Scientist: A methionine on a strand of the target lies between the binder's first helix and its lone strand. That target is DHRS7 from Branchiostoma lanceolatum, possibly just one domain.

Target: MPDLKEKVAIITGASSGIGRGTAVEFAQLGAHLALTGRNQEKLQATAKACVEAGTPQDKILLVTGDICDEQLQKNLVEQTVQKFGRVDVLVMTLS

Starting binder: PSAAEIEANIIRRLLPAGQRFVVVPMPAGDDEEEGEEDPEERRRRIRRALENTMRLLAELEAEAAQQ

Structure prediction before any mutation:
Amino acid sequence: MPDLKEKVAIITGASSGIGRGTAVEFAQLGAHLALTGRNQEKLQATAKACVEAGTPQDKILLVTGDICDEQLQKNLVEQTVQKFGRVDVLVMTLS
Amino acid sequence: PSAAEIEANIIRRLLPAGQRFVVVPMPAGDDEEEGEEDPEERRRRIRRALENTMRLLAELEAEAAQQ
Repeated sequence: MPDLKEKVAIITGASSGIGRGTAVEFAQLGAHLALTGRNQEKLQATAKACVEAGTPQDKILLVTGDICDEQLQKNLVEQTVQKFGRVDVLVMTLS
Repeated sequence: PSAAEIEANIIRRLLPAGQRFVVVPMPAGDDEEEGEEDPEERRRRIRRALENTMRLLAELEAEAAQQ
């Protein structure tokens, strides 16, 4: 069974909808996650769902903000590389 | 900015760090008329994205082996 163990995925639009669902499915397969979205509380709910699906909380990075903002884009990349040392997947789930 | 511009900006910031990664877009559904999303269509899109991720990662590994 293929999995995503130790792969690092950046998922945009992760606060709800398809982005949240994608994050949870990636977590079930063992991925480490960098999740971004505009609503901090909803993003935290996604993170909780990912922990329940199997990814440890310390392997989930949350970057709250507006993805249209270049400073957010910069922070997302920098924090992901700092925390995980790699990026394997970028999932663009814009809404 | 468009989704494509945002994607390009993020990719541009990953290139200097020597990251080898795949990009998986989550496009609108093929049959979408009203922009409305139902749960079964969402599930199909997520599964398709997962399948695309696995395929693209395998292709990336194959390309790296040729370098």

How do they fit?

Colleague: That is the target's Met92. The binder's strand pairs with the target's backbone from Asp88 to Met92. Its first helix covers the target's Ile67, Gln73 and Val77, and its second runs past Ile18, Phe26 and Leu29. All structures and binding changes here are computed, not measured.

Scientist: Each step mutates the template, the best binder so far. What does F21L+P25V+I46V do?

Colleague: Predicted binding is weaker. Binder Leu21 adds the target's Val89 and Leu90, Val25 reaches Leu94, and Val46 adds Thr22. Binder Val24 loses Val91, but the contacts offer no clear explanation.

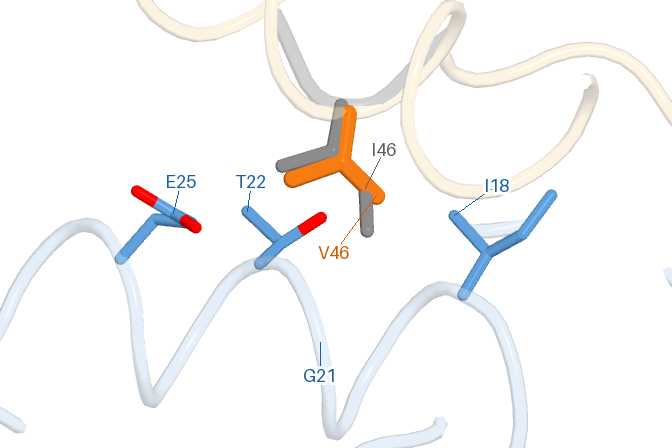
I46V beside target Ile18, Thr22 and Glu25, with old side chain gray, new orange and target blue. Here and below, any dashes link polar atoms that lie close in one sampled model; the text counts only contacts that most of the models share.

Scientist: And I6V+V22L+M26Y?

Colleague: Predicted affinity falls sharply. Binder Val6 adds the target's Leu94, but Leu22 leaves Val89, and Tyr26 trades Ile18 for Thr22. The strand's hydrogen bonds persist, so side-chain fit may be the trouble.

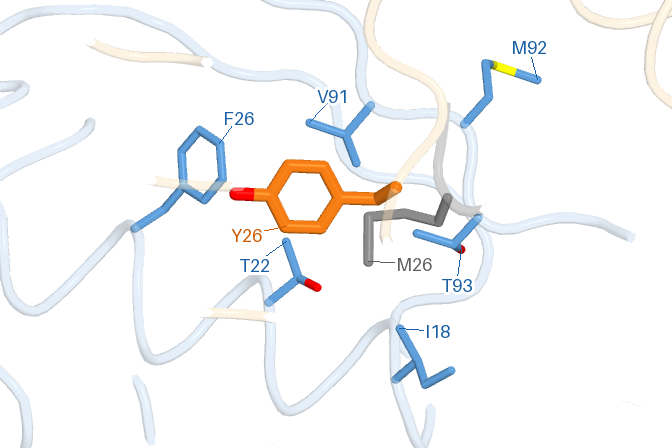
M26Y near target Ile18, Thr22 and Val91.

Scientist: How about N9R+F21M+R42K?

Colleague: The modelled interface deteriorates badly, and the binder shifts. Its Arg9 lacks asparagine's hydrogen bond to the target's Gln73, and Lys42 loses Gly17, though Met21 adds Leu90. Perhaps the short amide helps position the first helix.

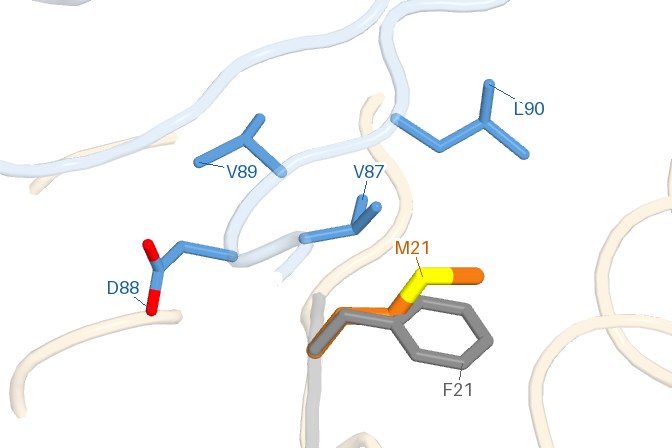
F21M beside target Val87, Asp88 and Leu90.

Scientist: What comes of N9Q+I10V+L50R?

Colleague: It is inferior by the score, with a shifted pose. Binder Gln9 also misses the target's Gln73, and the smaller Val10 exchanges Ile67, Gln73, Leu90 and Met92 for Val77. Binder Arg50 forms a salt bridge with Glu25 but abandons Phe26, giving up hydrophobic packing.

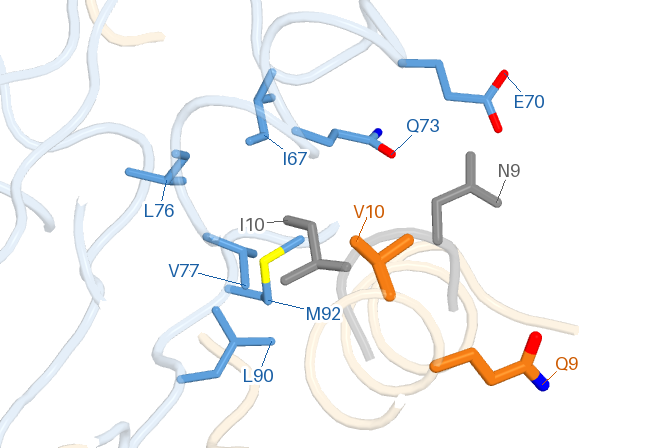
I10V and N9Q near target Gln73, Val77 and Leu90.

Scientist: Then P1Y+R42T+M54I?

Colleague: Predicted affinity is lower. Binder Tyr1 gains a hydrogen bond to the target's Glu70, while Thr42 loses Gly17. Binder Ile54 keeps Pro2 but drops Asp3 and Leu4, plausibly lacking methionine's reach.

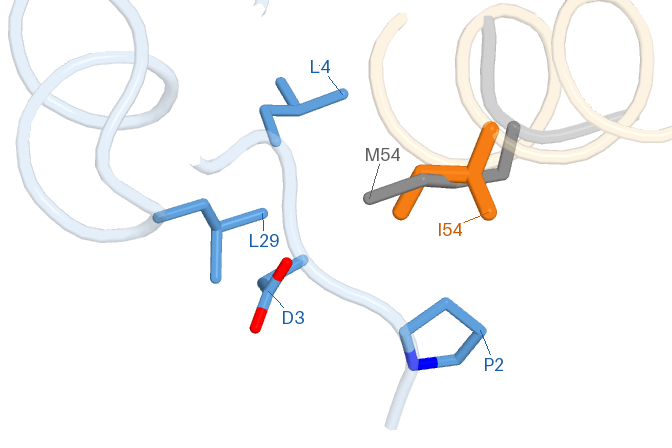
M54I beside target Pro2, Asp3 and Leu4.

Scientist: What of F21E+R42Y+L50Y?

Colleague: Predicted binding is much weaker, and the binder docks differently. Its Glu21 loses the target's Val87 and Asp88, Tyr42 has no lasting partner, and Tyr50 moves from Phe26 and Leu29 to Met92. A carboxylate beside Asp88 could be repelled.

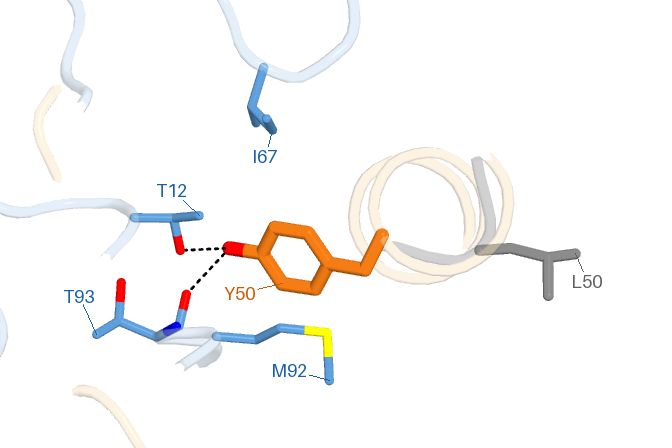
L50Y near target Met92, with the old binder overlaid on the new pose.

Scientist: How does V22E+V23F+P25R fare?

Colleague: Predicted affinity falls. Binder Phe23 adds the target's Met92, which Arg25 only grazes, as proline did. Binder Glu22 keeps its backbone bonds but leaves Val89, a nonpolar neighbor that probably suits a charge poorly.

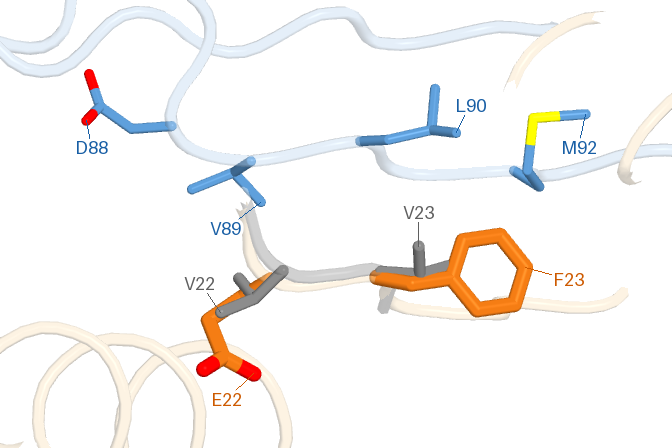
V22E and V23F along target Asp88, Val89, Leu90 and Met92.

Scientist: And I10L+M26L+P27E?

Colleague: The modelled interface improves, making this the template. Binder Leu10 releases the target's Ile67 but retains Gln73, Leu90 and Met92. Binder Leu26 trades Thr93 for Thr22, keeping Ile18 and Val91, and Glu27 brushes Ile18. The leucines may fit these largely nonpolar patches better, though no mutation is tested alone.

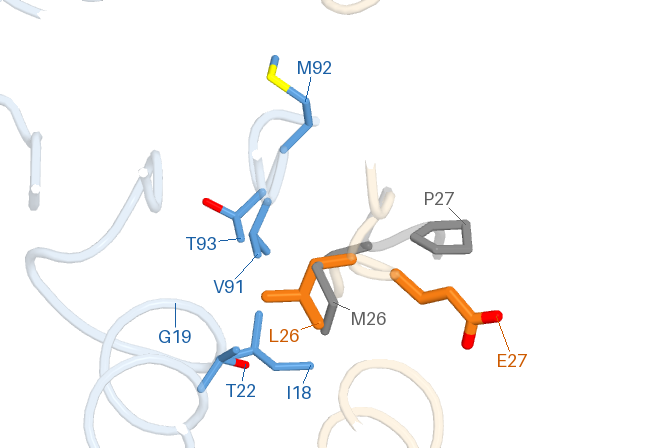
M26L and P27E near target Ile18, Thr22 and Val91.

Scientist: What happens with E7K+V23I+L57I?

Colleague: It is far inferior by the score, in a different pose. Binder Lys7 moves from the target's Met92 to Ile18, Ile23 from Leu90 to Leu94, and Ile57 from Val89 to Val77, Val87 and Leu90. Such rearrangement obscures whether charge reversal or altered shape matters.

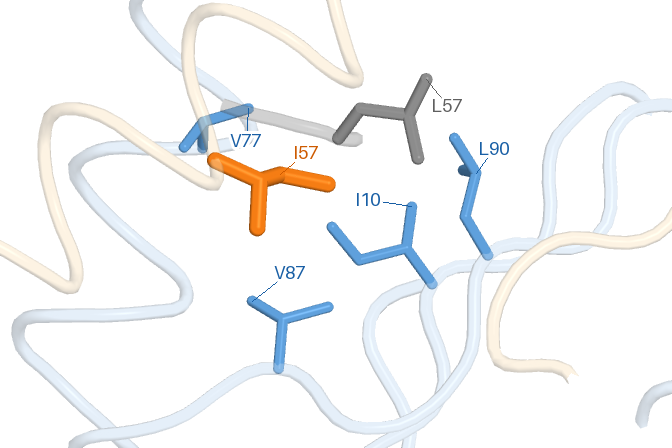
L57I near target Val77, Val87 and Leu90, with the old binder overlaid on the new pose.

Scientist: Consider I6L+F21Y+A28E.

Colleague: Predicted affinity is much lower, and the pose shifts. Binder Tyr21 still meets the target's Asp88 and Glu28 settles against Thr93, but Leu6 loses Ile67 and Cys68. Isoleucine's particular shape may help seat that end of the helix.

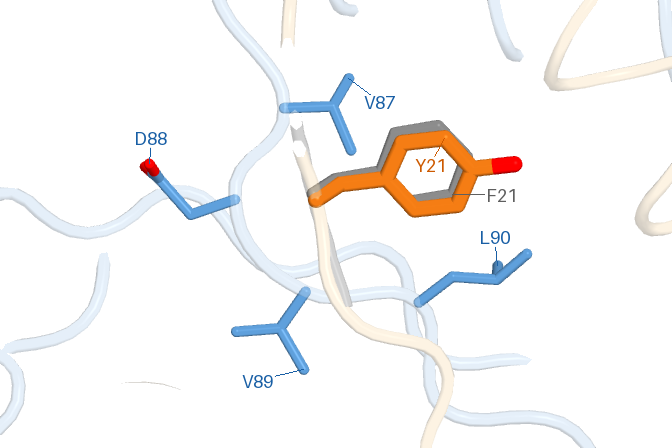
F21Y beside target Asp88 and Leu90.

Scientist: What about I6Y+R13Y+M54V?

Colleague: The modelled interface deteriorates. Binder Tyr6 loses the target's Cys68, gaining Met92 and hydrogen bonds to Thr12 and Thr93's backbone. Binder Tyr13 replaces the template's salt bridge to Glu70 with a hydrogen bond. Binder Val54, like isoleucine earlier, holds only Pro2, again suggesting insufficient reach.

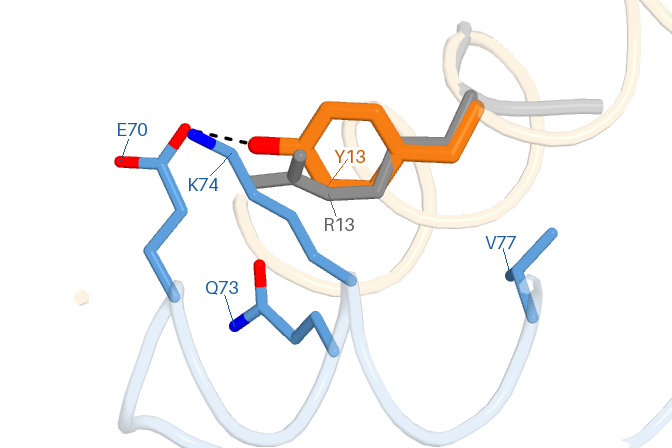
R13Y beside target Glu70, Gln73, Lys74 and Val77.

Scientist: And L10Q+E33Y+L50F?

Colleague: Predicted binding is weaker. Binder Gln10 hydrogen-bonds to the target's Gln73 but forfeits Leu90 and Met92, likely poor company for an amide. Binder Phe50 swaps Glu25 and Phe26 for Pro2 and Leu4, while position 33 stays clear of the target.

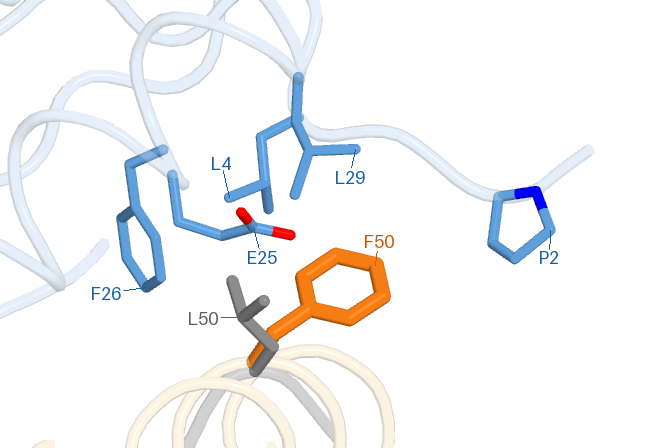
L50F near target Pro2, Leu4, Phe26 and Leu29.

Scientist: Suppose it is L10Q+L14F+I46L?

Colleague: Predicted affinity falls steeply. Binder Gln10 scarcely meets the target's Gln73, and Leu46 trades Glu25 for Thr22. Binder Phe14 leaves Val87 for Glu70, Gln73 and Lys74, keeping Val77; its ring may not fit where leucine sits.

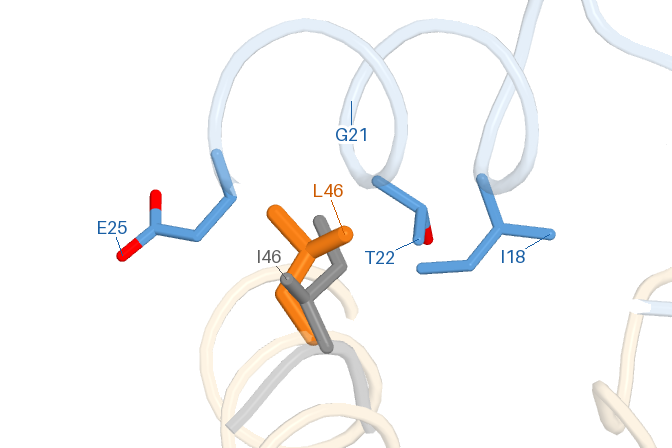
I46L beside target Ile18, Gly21, Thr22 and Glu25.

Scientist: Where does R13L+V24S+A58P land?

Colleague: Far lower in predicted affinity. Binder Leu13 cannot form the salt bridge to the target's Glu70. Binder Ser24 keeps its backbone bonds, but neighboring Val22 and Val23 lose the target's Val89 and Leu90. Binder Pro58 makes no stable contact, yet could disrupt its helix.

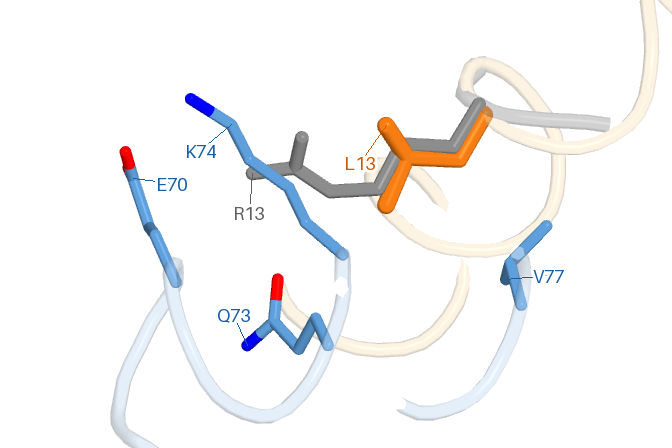
R13L beside target Glu70, Gln73 and Val77.

Scientist: What does P25M+T53N+M54F give?

Colleague: Much weaker predicted binding. Binder Met25 rests on the target's Met92, but the more polar Asn53 loses Phe26 and Val89. Binder Phe54 exchanges Pro2 and Asp3 for Val89. The second helix seems less well seated, despite a salt bridge from its Arg43 to Glu25.

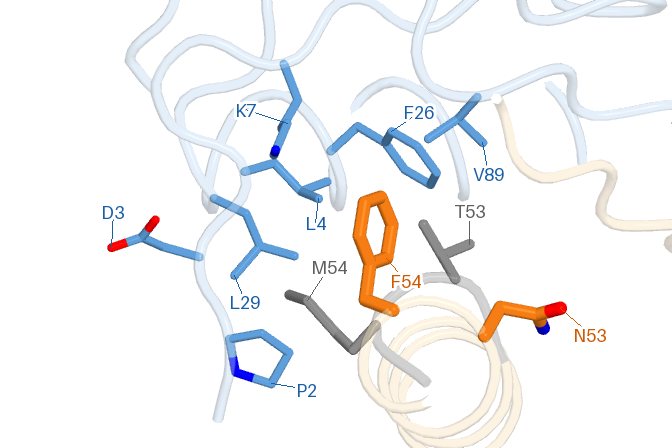
M54F and T53N near target Leu4, Phe26 and Val89.

Scientist: And A17L+V24L+P25K?

Colleague: Predicted affinity rises, and this becomes the template. Binder Leu17 reaches the target's Val81 and Val87, where alanine had no regular contact. Binder Leu24 adds Phe26 and Val91 while preserving its backbone bonds; Lys25 merely skims Met92. The added hydrophobic burial plausibly outweighs packing lost at binder positions 22, 23 and 26.

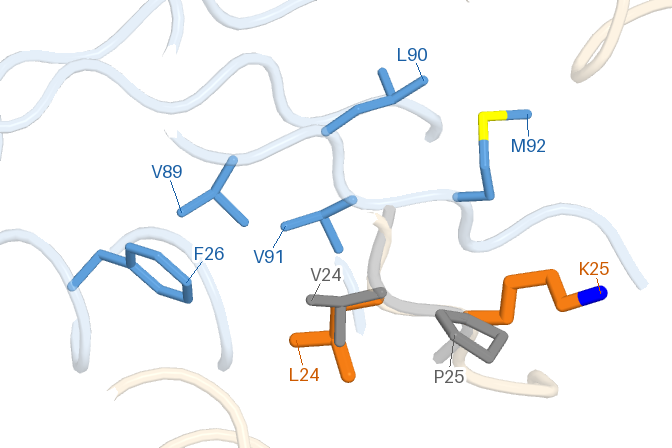
V24L and P25K near target Phe26, Val91 and Met92.

Scientist: How does N9G+L17P+E33D compare?

Colleague: It is greatly inferior by the score. Binder Gly9 loses the hydrogen bond to the target's Gln73, Pro17 loses Val81 and Val87, and Asp33 remains unengaged. Glycine and proline both tend to destabilize helices, which may compound those losses.

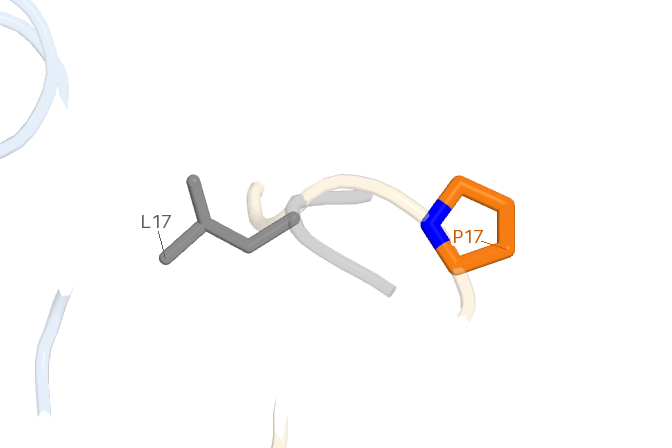
L17P, with the old binder overlaid on the new pose and no target residue close enough to draw.

Scientist: What about A3Q+L14H+A28G?

Colleague: The modelled interface deteriorates markedly. Binder Gln3 leans on the target's Leu94, and Gly28 bonds to its backbone. But binder His14 leaves the target's Ile10 and Val87 for Gln73 and Lys74. Like phenylalanine, this ring seems a poor match for leucine's pocket.

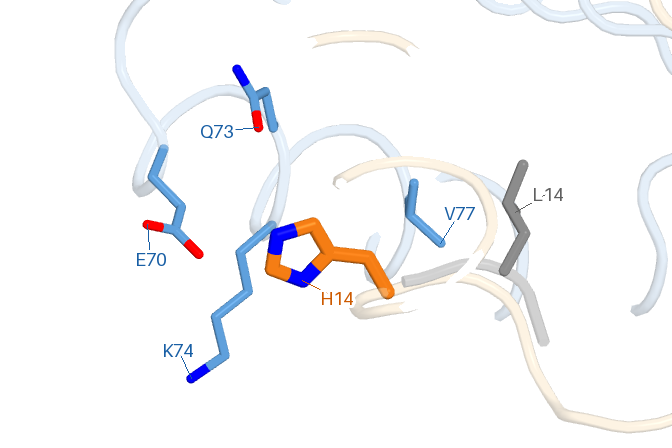
L14H near target Gln73, Lys74 and Val77, with the old binder overlaid on the new pose.

Scientist: And L10K+F21Y+V22I?

Colleague: Predicted binding is far weaker, with a different pose. Binder Lys10 loses the target's Gln73, Leu90 and Met92, a mostly nonpolar patch where charge is probably unwelcome. Binder Tyr21 takes over position 22's backbone bonds to Asp88 and Leu90, and Ile22 just brushes Leu90, suggesting the strand slips register.

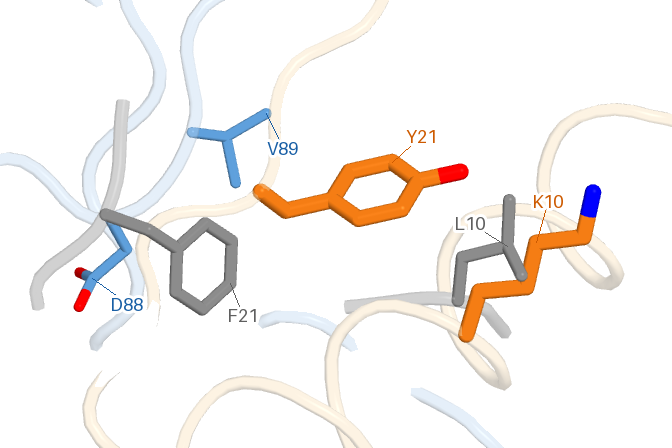
F21Y and L10K with target Asp88 and Val89, the old binder overlaid on the new pose.

Scientist: Which design is best overall?

Colleague: The one carrying I10L+M26L+P27E and A17L+V24L+P25K. Its modelled interface is confident, and its predicted affinity is higher than the starting binder's.

Final binder: PSAAEIEANLIRRLLPLGQRFVVLKLEAGDDEEEGEEDPEERRRRIRRALENTMRLLAELEAEAAQQ

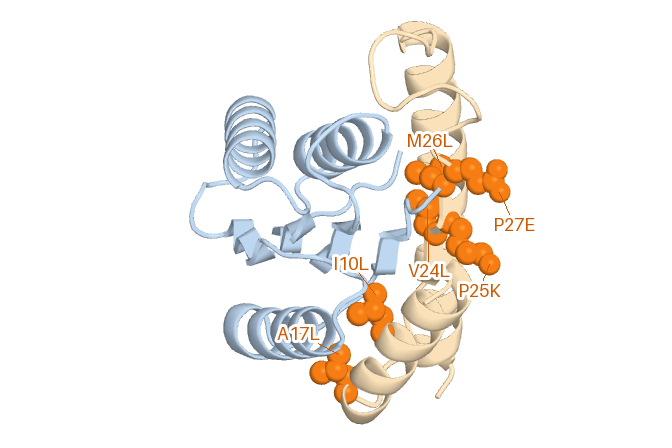
The final complex, target pale blue and binder pale orange, with changed side chains as orange spheres.

Scientist: So what does this target want?

Colleague: The predictions favor a binder strand bonded to the target's Asp88, Leu90 and Met92 through positions 22, 24 and 26, with leucines at 24 and 26 covering the target's Phe26, Val91, Ile18 and Thr22. Just before it, they favor keeping binder Phe21.

On the first helix, they favor Ile6 against the target's Ile67 and Cys68, Asn9 bonding to Gln73, and Arg13 by Lys74 and Val77. Leucines at binder positions 10, 14 and 17 cover the hydrophobic stretch formed by the target's Leu90, Met92, Val77, Val81 and Val87. On the second helix, they favor Arg42 and Ile46 at the target's Ile18, Leu50 at Phe26 and Leu29, Thr53 and Leu57 at Val89, and a long, flexible Met54 reaching Pro2 through Leu4.

Since mutations come in groups, individual effects remain inferences. Still, the predictions argue against polar side chains at binder position 10, rings at 14, 26 or 50, short branched residues at 54, and new prolines or glycines in the helices.